The target is a glutaredoxin family protein from Wielerella bovis.

Target sequence: MKKSSIMLFISLAMFACSSEVSYKTEDVQALAQSVKAHEITLYGTADCIYCTQAKQWLNQNQFAFTDCDINNNAQCAAQFKHHQGYGTPLIVIQRHGKQHIMRNGFDSDEFLLALQSGK

Starting binder: DSAIIQQLRRQLRRVERQLRQNLYNYNYYYEAARAGAAAGGDGAREYRREALEWLKARRRILLRRYRRLQILLRIAEAAA

In silico complex, binder last:
Amino acid sequence: MKKSSIMLFISLAMFACSSEVSYKTEDVQALAQSVKAHEITLYGTADCIYCTQAKQWLNQNQFAFTDCDINNNAQCAAQFKHHQGYGTPLIVIQRHGKQHIMRNGFDSDEFLLALQSGK
Amino acid sequence: DSAIIQQLRRQLRRVERQLRQNLYNYNYYYEAARAGAAAGGDGAREYRREALEWLKARRRILLRRYRRLQILLRIAEAAA
Repeated sequence: MKKSSIMLFISLAMFACSSEVSYKTEDVQALAQSVKAHEITLYGTADCIYCTQAKQWLNQNQFAFTDCDINNNAQCAAQFKHHQGYGTPLIVIQRHGKQHIMRNGFDSDEFLLALQSGK
Repeated sequence: DSAIIQQLRRQLRRVERQLRQNLYNYNYYYEAARAGAAAGGDGAREYRREALEWLKARRRILLRRYRRLQILLRIAEAAA
């Protein structure tokens, strides 16, 4: 196949897929400064490696958040079930009357996009 | 490599991480159910069953996405 035709099809397929957002460092810093701890809740456990990794990313980027341990806090466990938490970490973002629930583990691009939508 | 190839590789790595997290959570509920853990009674057993079904369904979606991204990457690499 011709090189130009293949690149055109790949470009069209990329537009049909979910967009990939690239964030500048200063944009991430501005989001972190605007977020309150109660707007981000991470449901997890102490022995969950993926919970640890998510918290490391949040801390490295200076995001405030509420750490809700579902094994050591009954209210956290009840909230986790209420959000249909079928695995940890579960991240709930509640900003400006909108709620976004990350049920497939933590993803920084999804997290940042959800924060921008809640502006 | 081109920006398109780099983006496809990054998306593949993201799905791989999601599959690893999915497997971790599946094994958690599978081991709890296999051990016959009756703590919490019928409600806990039902919740574990729901979790296992949800995680299996989600894994199928993630695997389908992974295969599609692999195909797109092969096409992009062949065009470069």

All structures and binding effects here are computed estimates, untested by experiment.

E50A vs. the starting binder: predicted weaker. E50, on the binder's second helix, lies against target Y86 and hydrogen bonds to it, whereas alanine hardly reaches the ring. Losing a long side chain's cover over Y86 is a likely cause. The starting binder remains the template, the best design so far.

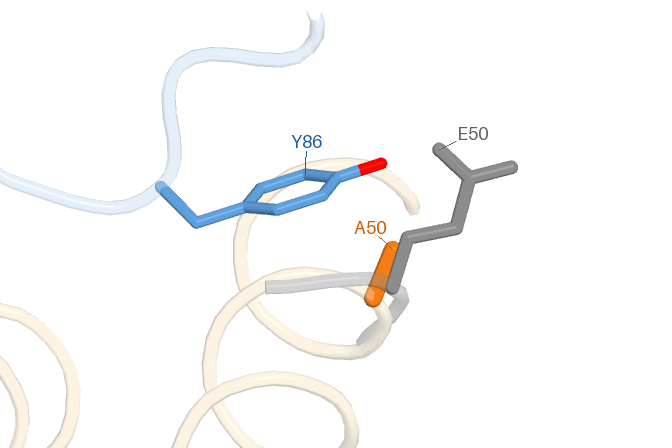
E50A beside target Y86, with the old side chain gray, the new one orange and target residues blue. Dashes in these pictures mark polar contacts in a single prediction; only those that persist from model to model count as bonds in the text.

In comparison to the template, the binder carrying N25D shows a large loss of predicted affinity. N25, on the first helix, rests on target G87 and hydrogen bonds to the T88 backbone. The mutant has no reliable pose to inspect, but aspartate cannot donate a hydrogen bond as the amide can, and its charge may sit poorly so near the backbone.

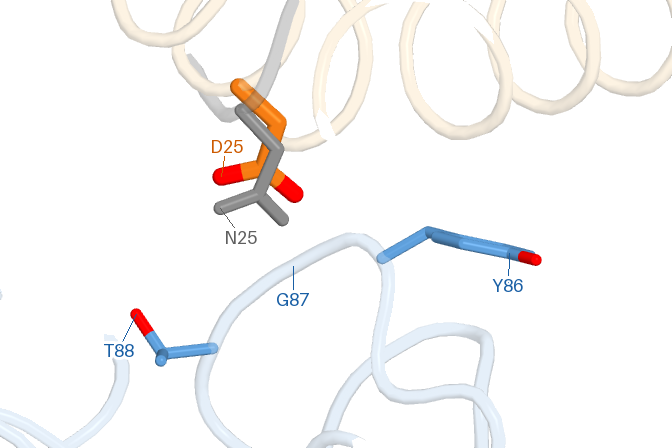
N25D laid onto the template's pose, with target Y86, G87 and T88.

Mutant E50D+L55E+L72V; modeled binding greatly diminished. In the template, E50 engages target Y86, L55 grazes the same ring and L72 brushes target A13. The model cannot place this mutant with confidence. Two carboxylates near Y86, one replacing a leucine, could be unfavorable, but the three mutations cannot be separated.

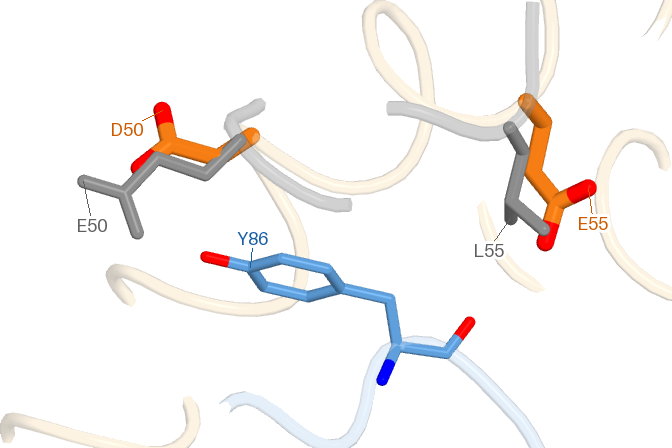
E50D and L55E laid onto the template's pose, with target Y86.

The Q21N change is predicted to help binding. Q21, on the first helix, lies against target Y50 and G105. Asparagine gives up G105, keeps Y50 and hydrogen bonds to the T88 backbone, as binder N25 does. Binder Q18 also settles onto target N104. The shorter amide seems better placed for this stretch of backbone, and the design becomes the template.

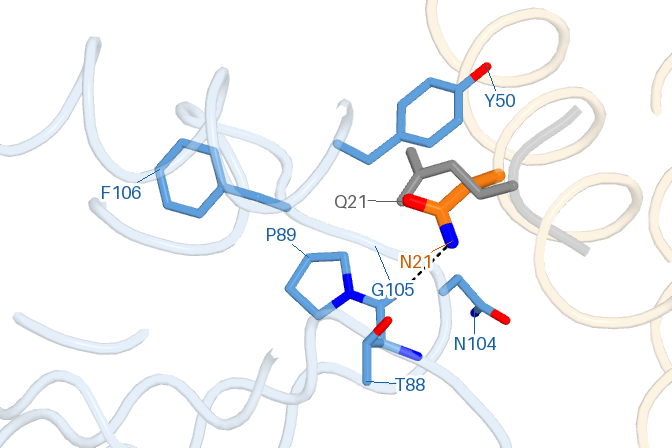
Q21N among target Y50, T88 and N104 to F106.

N25Q vs. the template: predicted much weaker. Glutamine keeps the amide with which N25 meets target G87 and T88, but adds a methylene, and no dependable pose emerges. Taken with N25D, this suggests that the site needs both the chemistry and the length of asparagine.

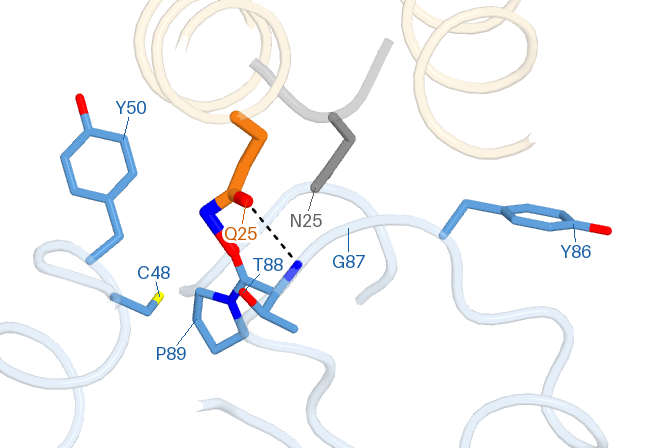
N25Q beside target Y86 to P89.

Against the template, the binder carrying A3R+R10H shows a gain in computed affinity. Position 3 has no lasting target contact either way. R10 only skims target E20, while H10 hydrogen bonds to target D109. Binder R14 moves its salt bridge from target E110 to D109, and binder I4 picks up target M7. Better engagement of D109 is plausible, though neither mutation is tested alone. Both enter the template.

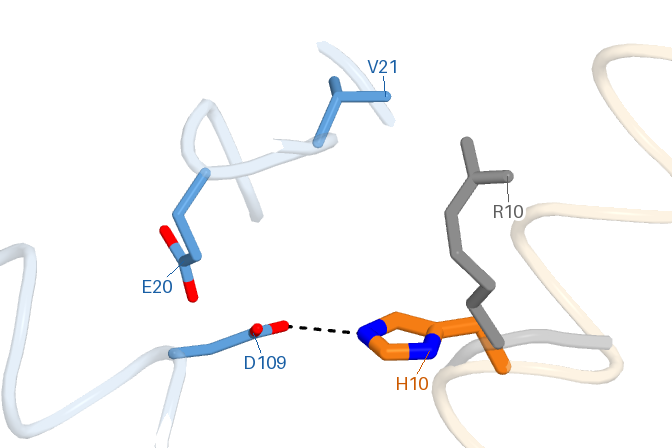
R10H near target E20, V21 and D109.

Mutant R20D+R48A+R58S; predicted binding enhanced. D20 lies on target Y50 as R20 did, and position 48 stays clear of the target. S58 keeps the hydrogen bond to target N104 without the arginine's packing. The contacts do not explain the gain, although three fewer arginines may ease repulsion within an arginine-rich binder. All three mutations are carried forward.

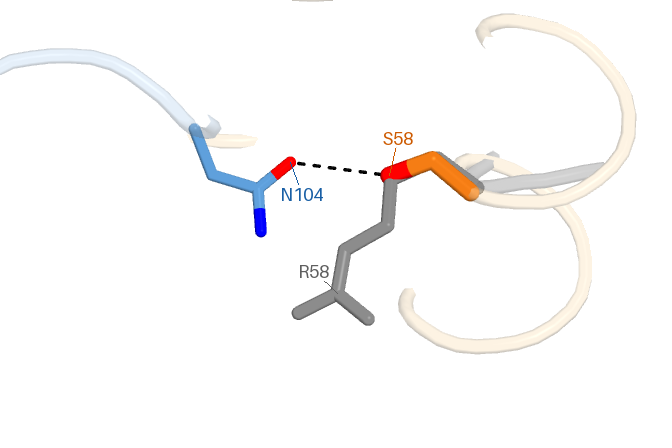
R58S beside target N104.

The Q18K change is predicted to be neutral for binding. Lysine keeps the glutamine's contact with target N104, reaches D107 and forms a salt bridge with E110. An exposed ion pair may only repay the cost of shedding water. The template keeps Q18.

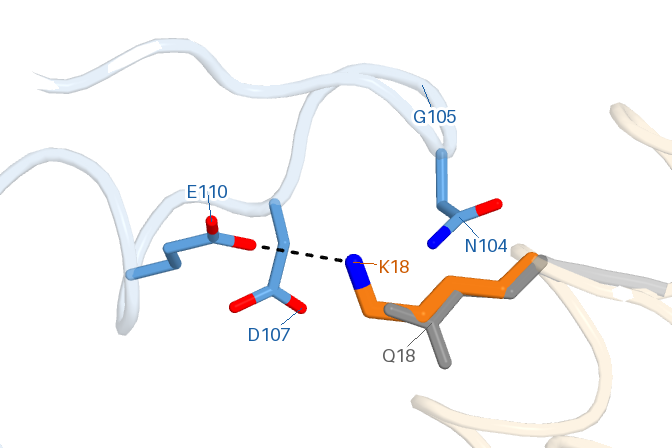
Q18K with target N104, G105, D107 and E110.

R14Y+R65N vs. the template: computed to be weaker. R14 forms salt bridges with target D107 and D109. Tyrosine lies on D107 and hydrogen bonds to E110, but has no charge to offer this acidic patch. The pose shifts, and binder I4, L8 and I75 lose target M7, M14 and I10, respectively. Position 65 makes no steady contact, so R14Y is the likelier cause.

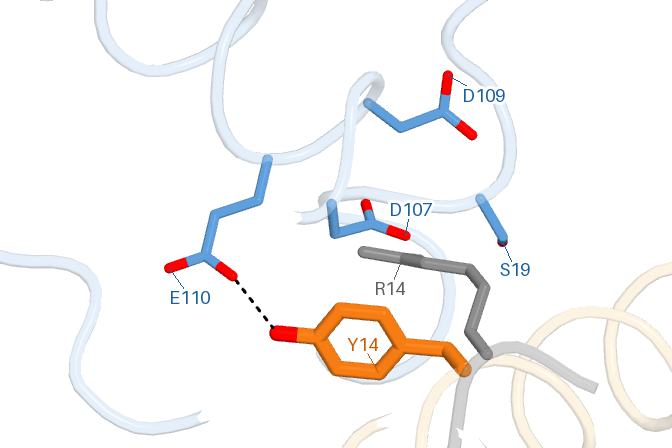
R14Y with target D107, D109 and E110.

Relative to the template, the binder carrying N21Q+G43E shows a loss of predicted affinity. Glutamine keeps target Y50 and regains G105, but its hydrogen bond goes to the F106 backbone instead of T88, and binder Q18 leaves target N104. Position 43 stays off the target. In line with Q21N, the partner of the hydrogen bond appears to matter.

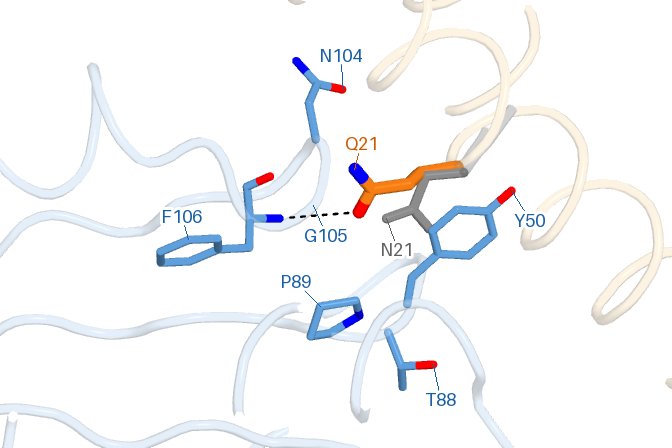
N21Q among target Y50, T88 and N104 to F106.

Mutant Q7M+Y24N+S58L; modeled binding diminished. M7 in the binder rests more fully on target M14 than Q7 does. Y24 covers target C48 and Y50, whereas asparagine only brushes I49 and Y50. L58 trades the hydrogen bond to target N104 for packing. Binder N21 also loses its bond to T88, and R14 its salt bridge to D109. Removing the aromatic ring may be the main cost, but it is not isolated.

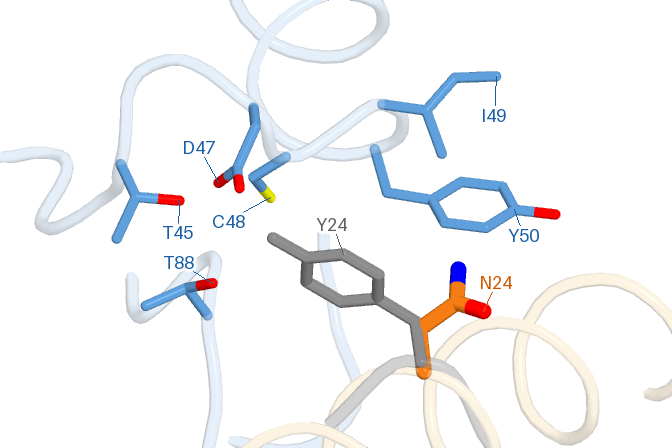
Y24N near target C48, I49 and Y50.

The R65V change is expected to be neutral for binding. Neither side chain holds a target contact. Binder I4 and L8 come away from target M7, I10 and M14 with little apparent cost, hinting that this hydrophobic patch has some slack. R65 stays.

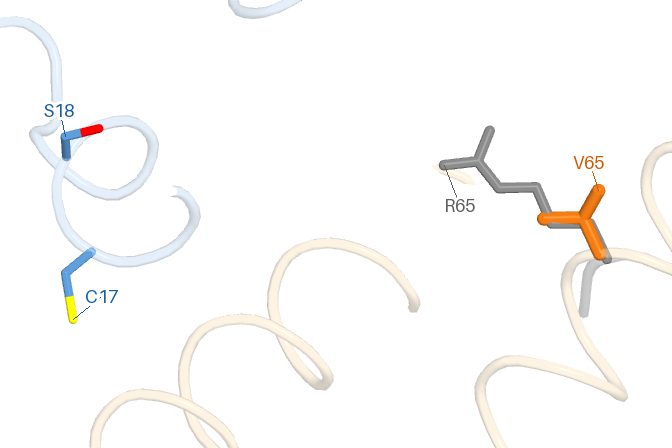
R65V with target C17 and S18.

I4H+N21K+Y47L vs. the template: predicted much weaker. H4 loses the isoleucine's hold on target M7 and I10. K21 lies on target Y50 and G105 without the T88 hydrogen bond. Y47, on the second helix, rests on target K81 and Y86 and hydrogen bonds to the G85 backbone, all of which leucine forfeits. The pose shifts, probably because several anchors go at once.

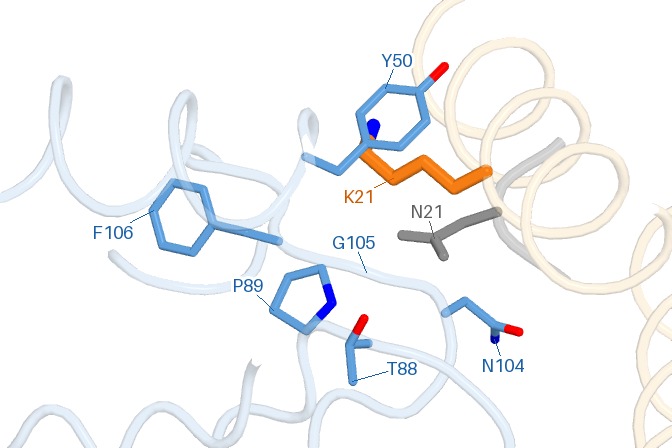
N21K among target Y50, T88 and N104 to F106.

Compared with the template, the binder carrying I4F+Q11S+Q18R shows a loss of computed affinity. F4 sits on target A13 and M14 instead of M7 and I10, and S11 hydrogen bonds to target E20. R18 bonds to the target backbone at N104 and G105, touches D107 and pairs with E110. However, the binder shifts, H10 loses target D109, and L8 and I75 lose M14 and I10. The new polar contacts apparently do not make up for the altered fit.

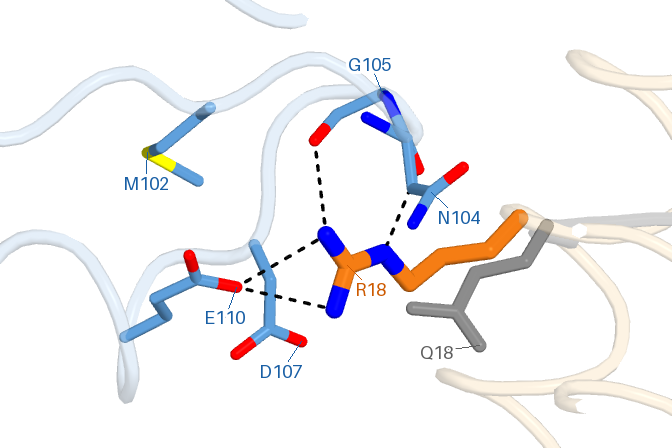
Q18R with target N104, G105, D107 and E110.

Mutant Q7Y+L8M+D20Y; predicted binding preserved. Binder positions 7 and 8 both lose touch with target M14, and Y20 makes less contact with target Y50 than D20 does. Binder I4 and I75 also leave target I10. These contacts again look dispensable, and the template is unchanged.

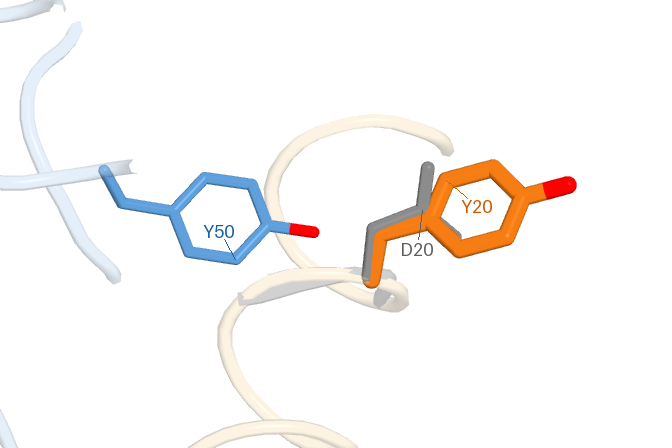
D20Y beside target Y50, with the old binder laid onto the new pose.

The E50R+S58Q change is modeled as neutral for binding. R50 still lies on target Y86 and Q58 touches target N104, but neither keeps its predecessor's hydrogen bond. Set beside E50A, this suggests that position 50 needs length more than a particular charge. Neither mutation is kept.

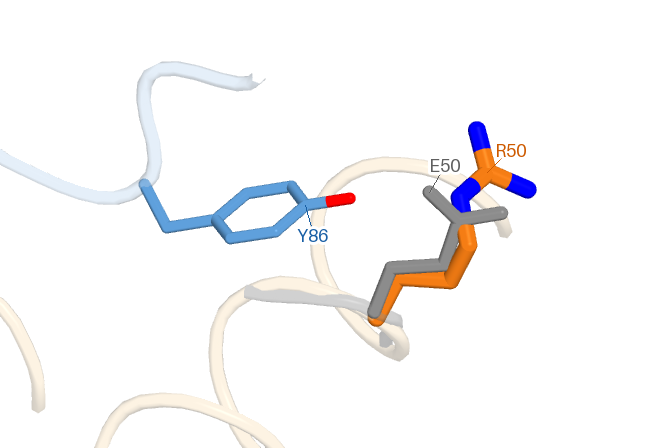
E50R beside target Y86.

D1S vs. the template: predicted equivalent. D1, at the binder's N-terminus, touches target M7, which serine only grazes. A contact at a probably mobile chain end seems worth little, and D1 stays.

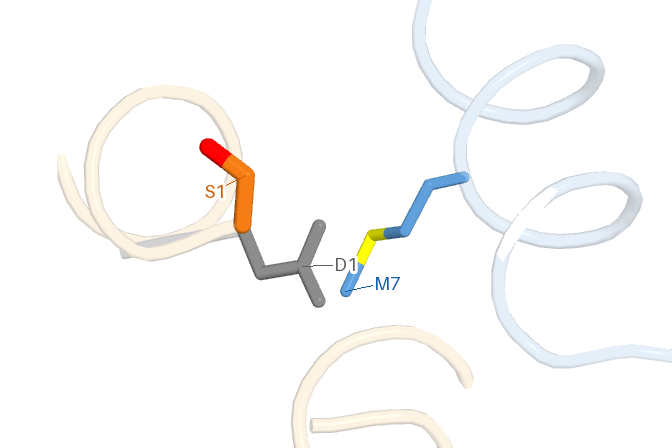
D1S beside target M7.

Next to the template, the binder carrying N21Q+E50R shows a loss of predicted affinity. Q21 lies on target Y50 and G105 without the T88 hydrogen bond, and binder Q18 again leaves N104. R50 keeps its packing on target Y86, and binder Y29 gains a bond to the target G85 backbone. Since E50R is tolerated alongside S58Q, N21Q is the likelier cause.

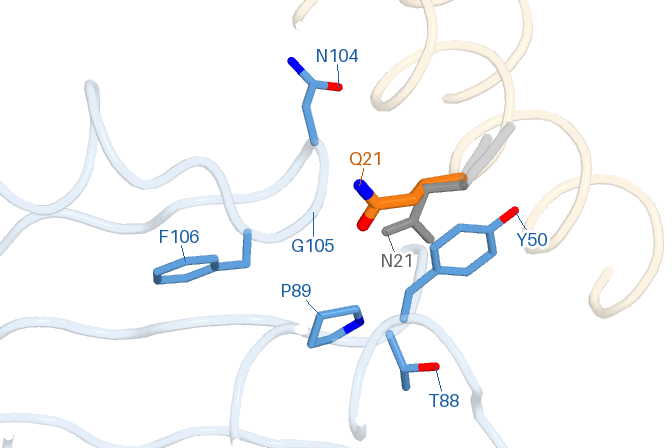
N21Q with target Y50, T88, P89 and N104 to F106.

Mutant Y28A+Y47T+A51M; computed binding diminished. A28 gives up a glancing contact with target N71, and T47 reaches none of target K81, G85 or Y86. M51 lies on Y86 as alanine did. Binder L55 and S58 newly engage Y86, while R14 loses target D109. Losing Y47 is a plausible cause, although it is never replaced alone.

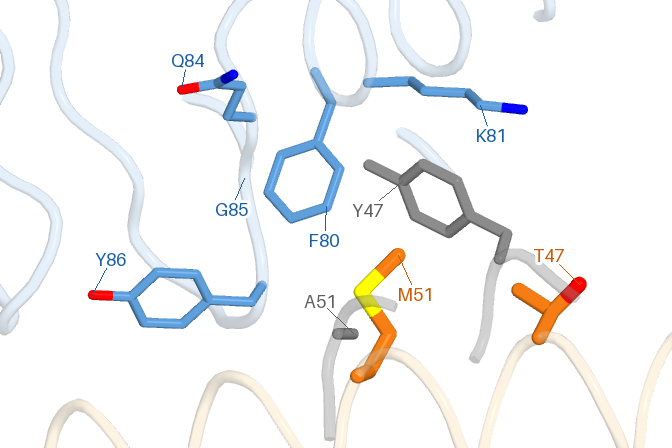
Y47T and A51M with target K81, G85 and Y86.

The best design is the template carrying A3R+R10H+R20D+Q21N+R48A+R58S. It has a confidently modeled interface and is predicted to bind much more strongly than the starting binder.

Final binder: DSRIIQQLRHQLRRVERQLDNNLYNYNYYYEAARAGAAAGGDGAREYAREALEWLKASRRILLRRYRRLQILLRIAEAAA

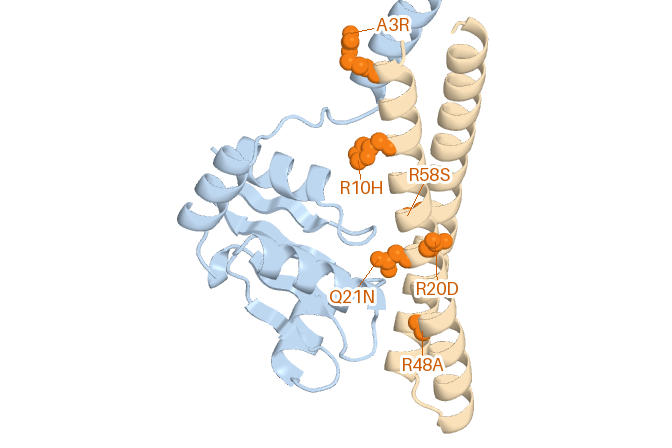
The final complex, with the target pale blue, the binder pale orange and the side chains that differ from the start as orange spheres.

The predictions favor asparagines at binder positions 21 and 25, both hydrogen bonding to the target T88 backbone. Glutamine at either position, or aspartate at 25, is best avoided. Target Y86 appears to want close cover from binder Y29, Y47, A51, W54 and a long side chain at 50. On evidence from combined mutations only, the models also prefer tyrosine at 24 over target C48 and Y50, tyrosine at 47 reaching K81 and G85, and R14 with H10 at the acidic patch around D107 and D109.

Binder positions 1, 7, 8, 20, 58 and 65 look more forgiving, and a positive charge at 18 brings no predicted gain. The designs to avoid are those that disturb the asparagines, remove the tyrosines at 24 or 47, or shift the pose, even when they add contacts elsewhere.